Binder replacements against a putative thioesterase from Owenweeksia hongkongensis

Target, a putative thioesterase from Owenweeksia hongkongensis (possibly one domain of it): MTAKHSISFTVRDSEIDDMGHVNNVVYLKWVQDVAISHWYSVAEPDDLENYKWVVRRHELDYLKAAMPNDIITATTWIESLEGVSSIRMVEIKRGDTILAKAKTTWIMLDAKTGRPARVTQKMQDSFLI

Starting minibinder: GRKTIILYNIELYTLEELREVVREAFERFAEEEEDDDDYDYPPRRRRNGRGRRQLILMFELTRGSPISEEEIEELVREFRREFGVEVDYYFVLR

Predicted starting complex, target first:
């Protein structure tokens, strides 16, 4: 079973474009926010010091517009975590309605050298339970 | 309709790798349009929530990127012709 992590927040006025909808780039921010929140919820102090994650690729499907004052729940889980990378899934929802889905490839780096670092068994156990 | 955005962090790809994944994105987008049965003008557009499909590519560049904007523009142009689909793109400086 894949552990899921969620955050909730209200759409801000500053996130609305001239058409009255949330900017596309804002969805990318939300995807990254929930991923980072998940990392901080799982990572040990040494992990936070020794490793960083960078995005290699985001793929986002926008299905419905988020509107001003919507309460958004972003839910994420890891689909795979091996080698130097993870495949992360995100669903952006308003209530039961899915507004967007994302698939993100993250690469783990050694924080000191900046080079790709292999995911540890402990991390796999922590994210994939 | 559905809008898909794919962002690629260019510094994490070789040109060969980028070419392959961008081609795959075009190919998948083209296939998805062909699977729609919408009576339509054109068959790739639908009113029932599937009629305005859009693929947008974002290429995130750094000064250390081994791949130039010109190389990426050529890739996109080739695949627009090969797959016959409208795909927009942007460069994002990081």
């Amino acid at each position: 079973m894949t552990a899921k992590h969620s955050i909730s927040f209200t759409v801000r006025d500053s996130e609305i474009d001239d058409m009255g909808h949330v900017n596309n780039v804002v969805y990318l921010k939300w995807v990254q926010d929930v991923a980072i929140s998940h990392w901080y919820s799982v990572a040990e102090p040494d992990d936070l010091e020794n490793y960083k994650w960078v995005v290699r690729r985001h793929e986002l499907d926008y299905l419905k517009a988020a509107m001003p004052n919507d309460i958004i729940t972003a839910t994420t889980w890891i689909e795979s975590l091996e080698g130097v990378s993870s495949i992360r899934m995100v669903e952006i929802k308003r209530g039961d309605t899915i507004l967007a889905k994302a698939k993100t490839t993250w690469i783990m780096l050694d924080a000191k050298t900046g080079r790709p670092a292999r995911v540890t068994q402990k991390m796999q156990d922590s994210f994939l339970i | 309709g559905r809008k898909t955005i794919i962002l690629y962090n260019i510094e994490l790809y070789t040109l060969e790798e980028l070419r392959e994944v961008v081609r795959e994105a075009f190919e998948r987008f083209a296939e998805e349009e062909e699977d729609d049965d919408d009576y339509d003008y054109p068959p790739r557009r639908r009113r029932n929530g599937r009629g305005r499909r859009q693929l947008i590519l974002m290429f995130e560049l750094t000064r250390g990127s081994p791949i130039s904007e010109e190389e990426i523009e050529e890739l996109v142009r080739e695949f627009r012709r090969e797959f016959g689909v409208e795909v927009d793109y942007y460069f994002v400086l990081r």

All structures and binding effects described here were predicted by computation, and none was measured.

The first mutant combined T4→V and R28→E in the binder, and was computed to be strongly unfavorable. In the parent sequence, T4 sat on the first strand and hydrogen-bonded to target D61. R28, on the first helix, formed a salt bridge with target E59 while lying near the like charge of target R57. Valine lacks threonine's hydroxyl, and glutamate would put an acid opposite an acid, so either replacement could have hurt. The mutant could not be placed reliably on the target, and the starting design remained the parent.

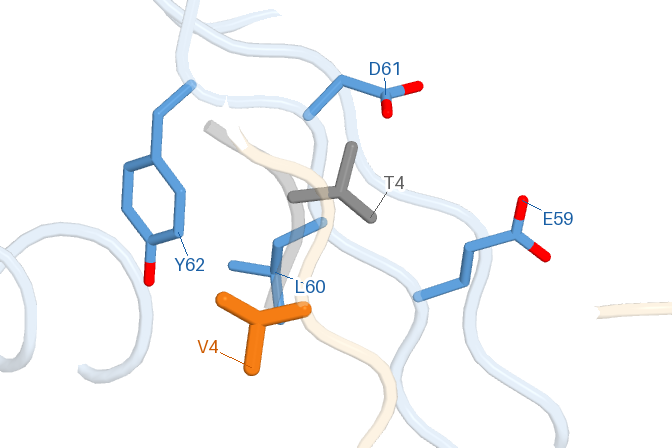
T4→V with target E59, L60, D61 and Y62, showing the old side chain in gray, the new one in orange and target residues in blue. Only one of the repeated predictions is pictured each time, with dashes for its possible hydrogen bonds; the text counts only contacts that most of the models share.

Pairing E17→R with R28→N gave a large predicted loss. Binder E17, also on the first helix, had formed a salt bridge with target R56, and the new arginine put a positive charge beside that residue instead. N28 made no lasting contact, so the bridge to target E59 went too. Binder Y41 gained a contact with target Y27, which apparently did not make up for the lost charge pairs.

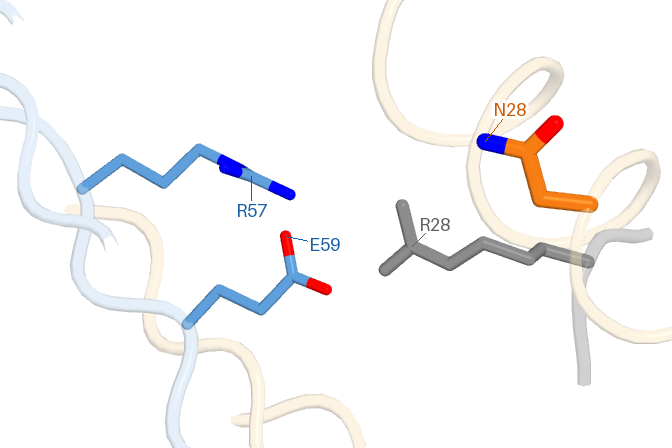
R28→N with target R57 and E59.

With R28→Y alone, computed binding went down sharply. The tyrosine found no stable partner on the target. Removing the arginine ended its close approach to target R57, but also its salt bridge with target E59. This suggested that the attraction was worth more than the repulsion cost, and that a bulky neutral side chain could not stand in for it.

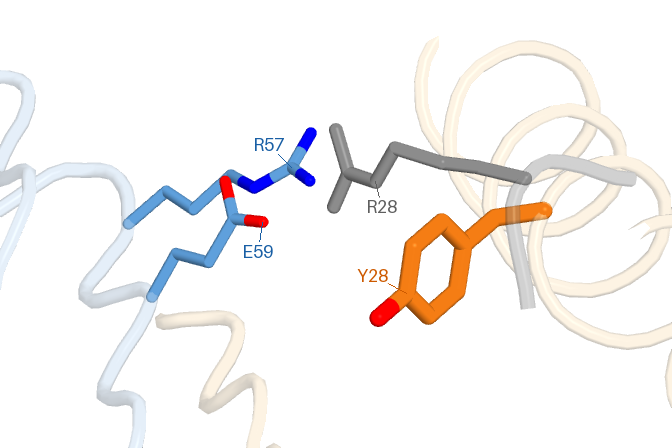
R28→Y with target R57 and E59.

M58→I, on the binder's second strand, was far inferior by the score. M58 had no persistent contact with the target, yet the mutant had no dependable binding pose. The contacts did not explain this. One possibility is that a rigid, beta-branched isoleucine fitted the binder's own structure less well than the flexible methionine.

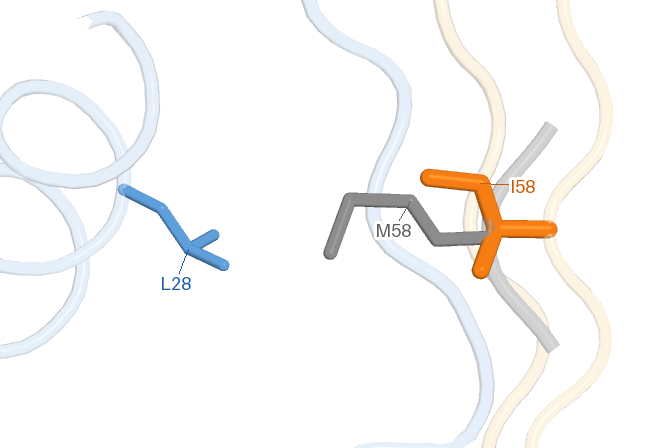
M58→I with target L28.

The replacement Y8→D was expected to reduce affinity greatly. Y8, on the binder's first strand, had rested against target R57. The aspartate lay against target V55 instead and made a backbone hydrogen bond with target R56, as binder N9 had done in the parent. The pose shifted along the strand: binder R2 took over the backbone bond to target Y62 from K3, K3 took over the salt bridge to target D61 from R2, and T4 paired with target L60.

That pattern amounted to the strand slipping by one residue. Backbone hydrogen bonds can form in more than one register, so side chains help decide which is used. An acid might have seemed a natural partner for target R57, but the aromatic ring was probably helping to hold the alignment.

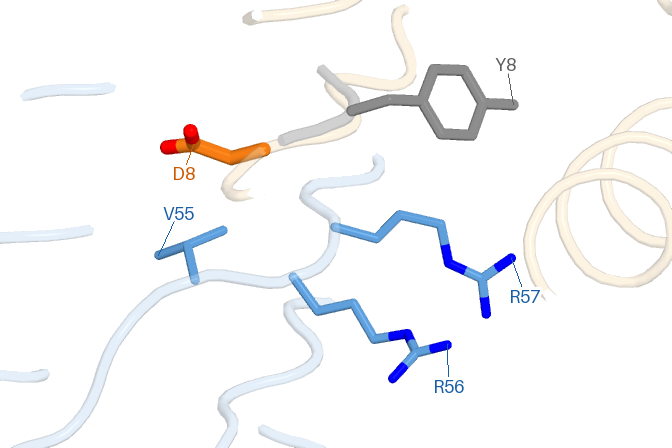
Y8→D with target V55, R56 and R57.

A mutant carrying R2→H and L12→H came out as a large predicted loss. These binder residues lay in loops at opposite ends of the first strand. R2 had made a salt bridge with target D61 and leaned on target L63, while L12 had lain against target R56. Histidine is shorter than arginine and mostly uncharged, and it is more polar than leucine, so both ends may have been loosened. No trustworthy pose emerged, and the two effects could not be separated.

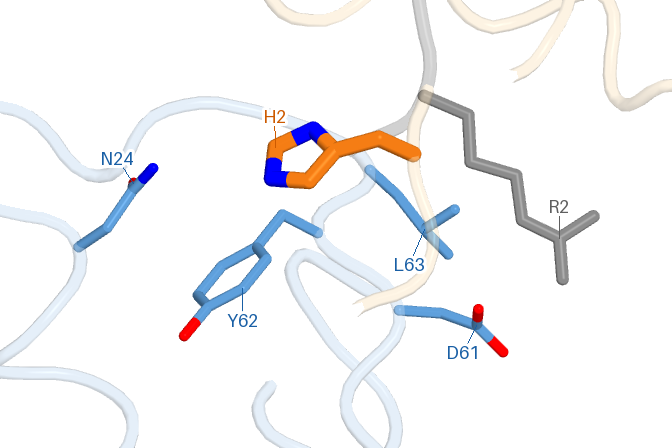
R2→H with target N24, D61, Y62 and L63.

Y13→K was computed to be highly unfavorable. The binder's tyrosine, in the loop after the first strand, had packed against target R56, and the lysine mutant's position on the target was uncertain. An aromatic ring offers an arginine a broad surface to lie on. Lysine would remove that surface and bring a like charge, a plausible reason for the loss.

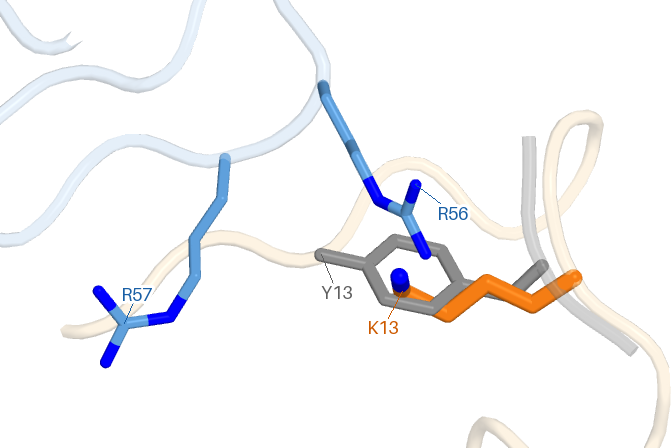
Y13→K with target R56 and R57, the mutant overlaid on the parent's pose.

When K3→Y and E17→D were made together, computed binding went down. On the binder's first strand, Y3 kept the lysine's backbone bond and packing with target Y62, and added a hydrogen bond and packing with target N24. However, D17 no longer engaged target R56, and binder R2 lost its salt bridge with target D61. Aspartate has glutamate's charge but is one carbon shorter, so it may simply have lacked the reach. Whether Y3 would have helped on its own remained open.

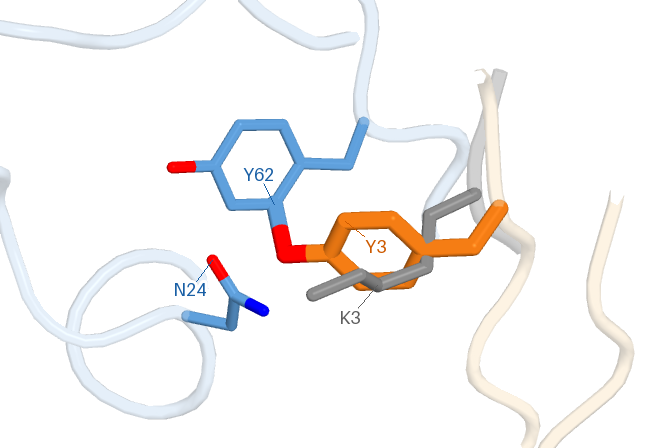
K3→Y with target N24 and Y62.

The Y8→K mutant was inferior by the score, though less severely than Y8→D. Like the aspartate, the lysine gave up the packing on target R57, lay against target V55 and made a backbone bond with target R56. Binder R2 again replaced K3 at target Y62, and K3 replaced R2 at target D61. Since opposite charges produced a similar slip, the likeliest shared cause was the missing tyrosine ring.

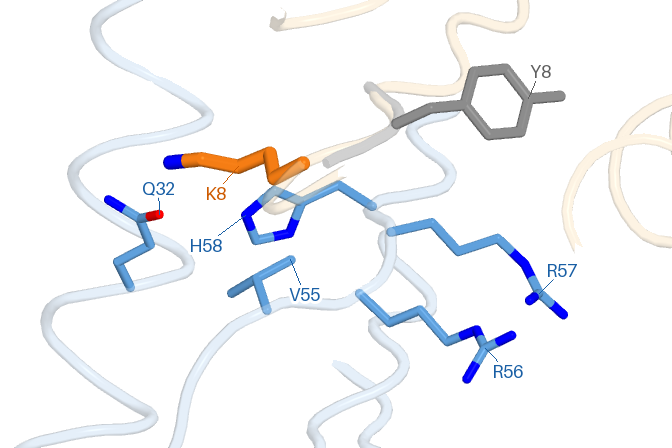
Y8→K with target Q32, V55, R56, R57 and H58.

R2→Q together with I6→V was expected to reduce affinity substantially. Without the arginine's salt bridge to target D61 or its packing on target L63, binder Q2 only grazed target L60, D61 and Y62. I6 had lain against target R57 and E59, whereas V6 made the backbone bond with target H58 that had belonged to binder L7. This hinted at another slip of the strand, although it could not be pinned on either replacement.

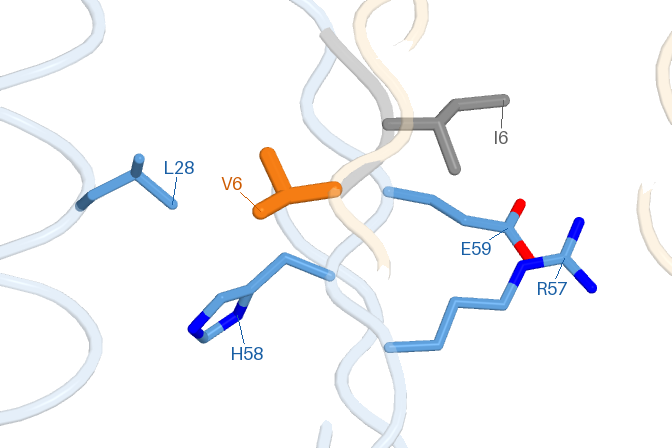
I6→V with target L28, R57, H58 and E59.

On its own, R28→E produced a large predicted loss. The reversal removed the binder's positive partner for target E59, and no reliable pose was found. This replacement was therefore enough to account for the first mutant's result, leaving the effect of T4→V unknown. Asparagine, tyrosine and glutamate at binder position 28 had all accompanied large losses, consistent with a need for the salt bridge.

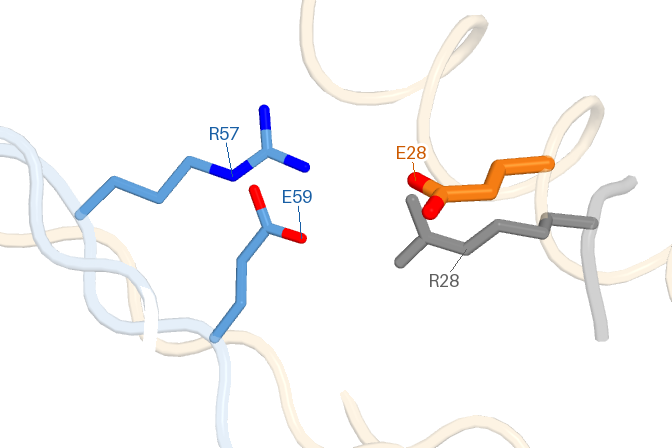
R28→E with target R57 and E59.

Next came Y8→E with N9→D, which was far inferior by the score. Besides Y8's packing on target R57, the parent had used binder N9 to hydrogen-bond to the backbone of target V55, pair backbone to backbone with target R56 and pack against it. Neither new acid held a contact, and the binder adopted a different pose. An aspartate side chain cannot donate a hydrogen bond as asparagine does, and the ring at position 8 was gone again. Negative charge alone seemed insufficient for this arginine-rich patch.

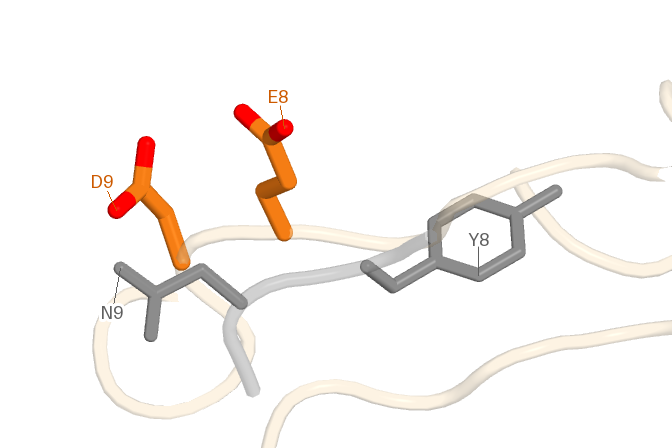
Y8→E and N9→D, with the parent binder overlaid on the mutant's pose.

The replacement L7→T was computed to be favorable. Threonine kept the leucine's backbone hydrogen bond with target H58, and the new contacts appeared elsewhere. Binder T4 packed against target E59, while binder loop residue Y41 gained packing and a backbone bond with target L63. Threonine is smaller than leucine and favors beta strands, so it may have let the strand settle better, but the contacts at position 7 did not themselves explain the gain. This mutant became the parent sequence.

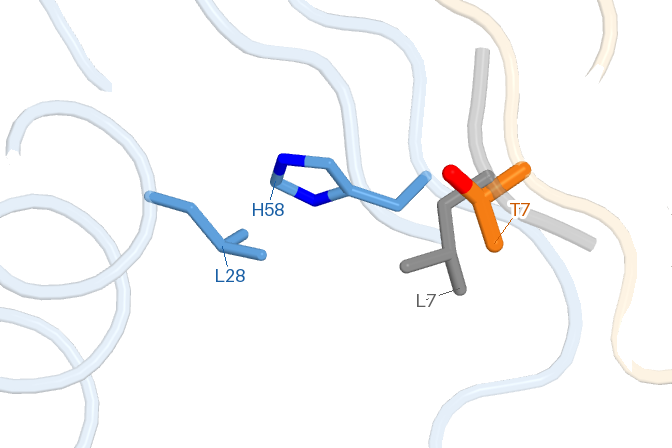
L7→T with target L28 and H58.

Adding V21→D and E69→R to that parent was expected to enhance affinity. V21, on the binder's first helix, had made no regular contact with the target, whereas D21 packed against target R57 and formed a salt bridge with it. Position 69, on the second helix, had no sustained target contact with either side chain. Binder Y41 lost its backbone bond with target L63. The new salt bridge was the most plausible source of the gain, since it gave target R57 an acidic partner without displacing binder Y8, but neither replacement was tested alone. Both were carried into the new parent sequence.

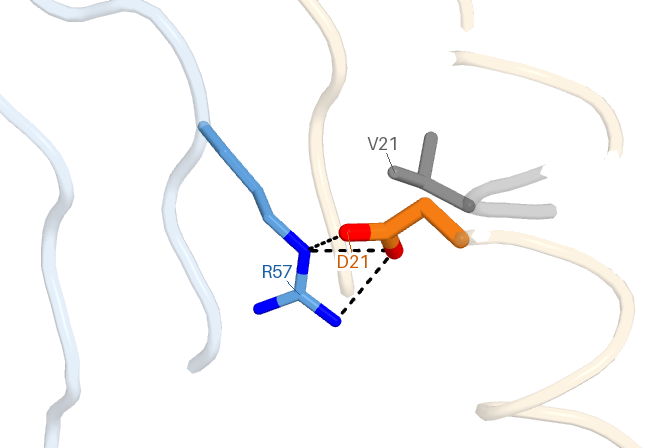
V21→D with target R57.

D40→N and R63→P, both in binder loops, left computed binding essentially unchanged. D40 had made a backbone bond with target L63 that N40 did not keep, and position 63 had no consistent target contact before or after. Binder D38 lost its backbone hydrogen bond to target K64, and binder Y41 came away from target Y27 and Y62. Meanwhile, binder R2 recovered the salt bridge with target D61, which the parent by then lacked. Either these changes offset each other or the loop contacts contributed little. The parent was kept.

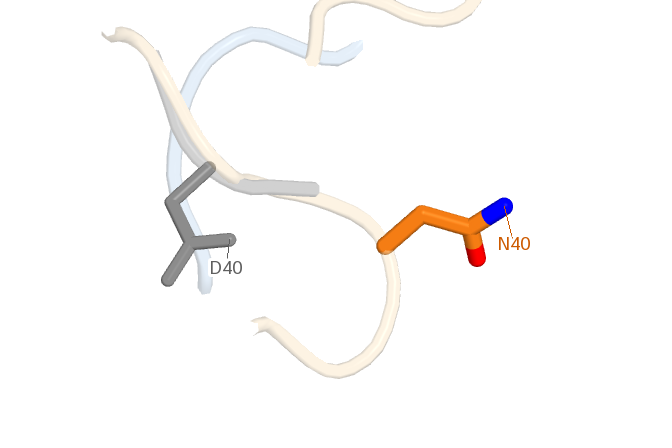
D40→N, with the parent binder overlaid on the mutant's pose.

The combination of I6→V and R80→L was about level with the parent by the score. Binder V6 packed against target R57 and E59 just as isoleucine had, and position 80, on the second helix, stayed out of the interface. Valine could evidently serve at position 6 in this background. That cast some suspicion on R2→Q for the earlier loss, although the parent had changed in between. Neither replacement was carried forward.

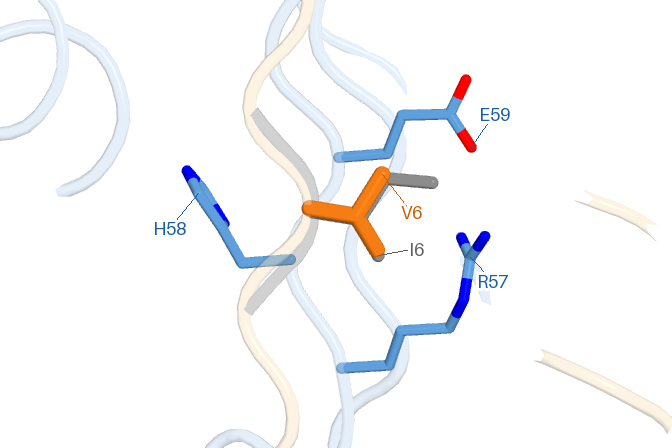
I6→V with target R57, H58 and E59.

The best design overall carried L7→T, V21→D and E69→R. It was superior to the start by the score, and its interface was predicted with confidence.

Final sequence: GRKTIITYNIELYTLEELREDVREAFERFAEEEEDDDDYDYPPRRRRNGRGRRQLILMFELTRGSPISREEIEELVREFRREFGVEVDYYFVLR

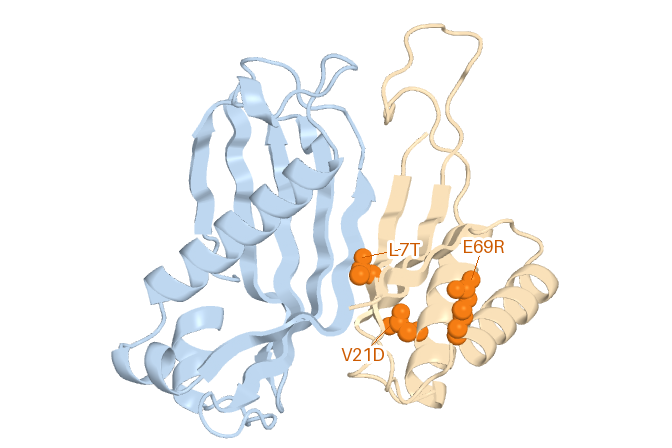
The final complex, with the target in pale blue, the binder in pale orange and the side chains that differ from the start as orange spheres.

For this target, the predictions favor a binder strand paired with the target strand from V55 to Y62, with binder K3, I5, T7 and N9 making backbone bonds to target Y62, L60, H58 and R56 respectively. Along that strand they favor threonine over leucine at position 7, a branched hydrophobic residue at 6 and tyrosine at 8 against target R57. T4 and N9 supplied hydrogen bonds to target D61 and the V55 backbone, though neither was tested alone. Nor was binder R2, which lay on target L63 in the best design.

Around the strand, the predictions favor both packing and charge pairing for the target's arginines. Target R56 was served by binder L12, Y13 and a glutamate at 17, and target R57 by binder I6, Y8 and an aspartate at 21. Target E59 was best matched by arginine at binder position 28. The binder loop from D38 to P43 added contacts with target H21, Y27 and Y62 to A65, but some of these appeared dispensable.

The predictions argue against trading binder Y8 or Y13 for charged residues, removing the positive charge at 28, or putting isoleucine in place of M58. With less certainty, because those replacements came in pairs, they also argue against shortening or reversing the acid at 17 and replacing R2.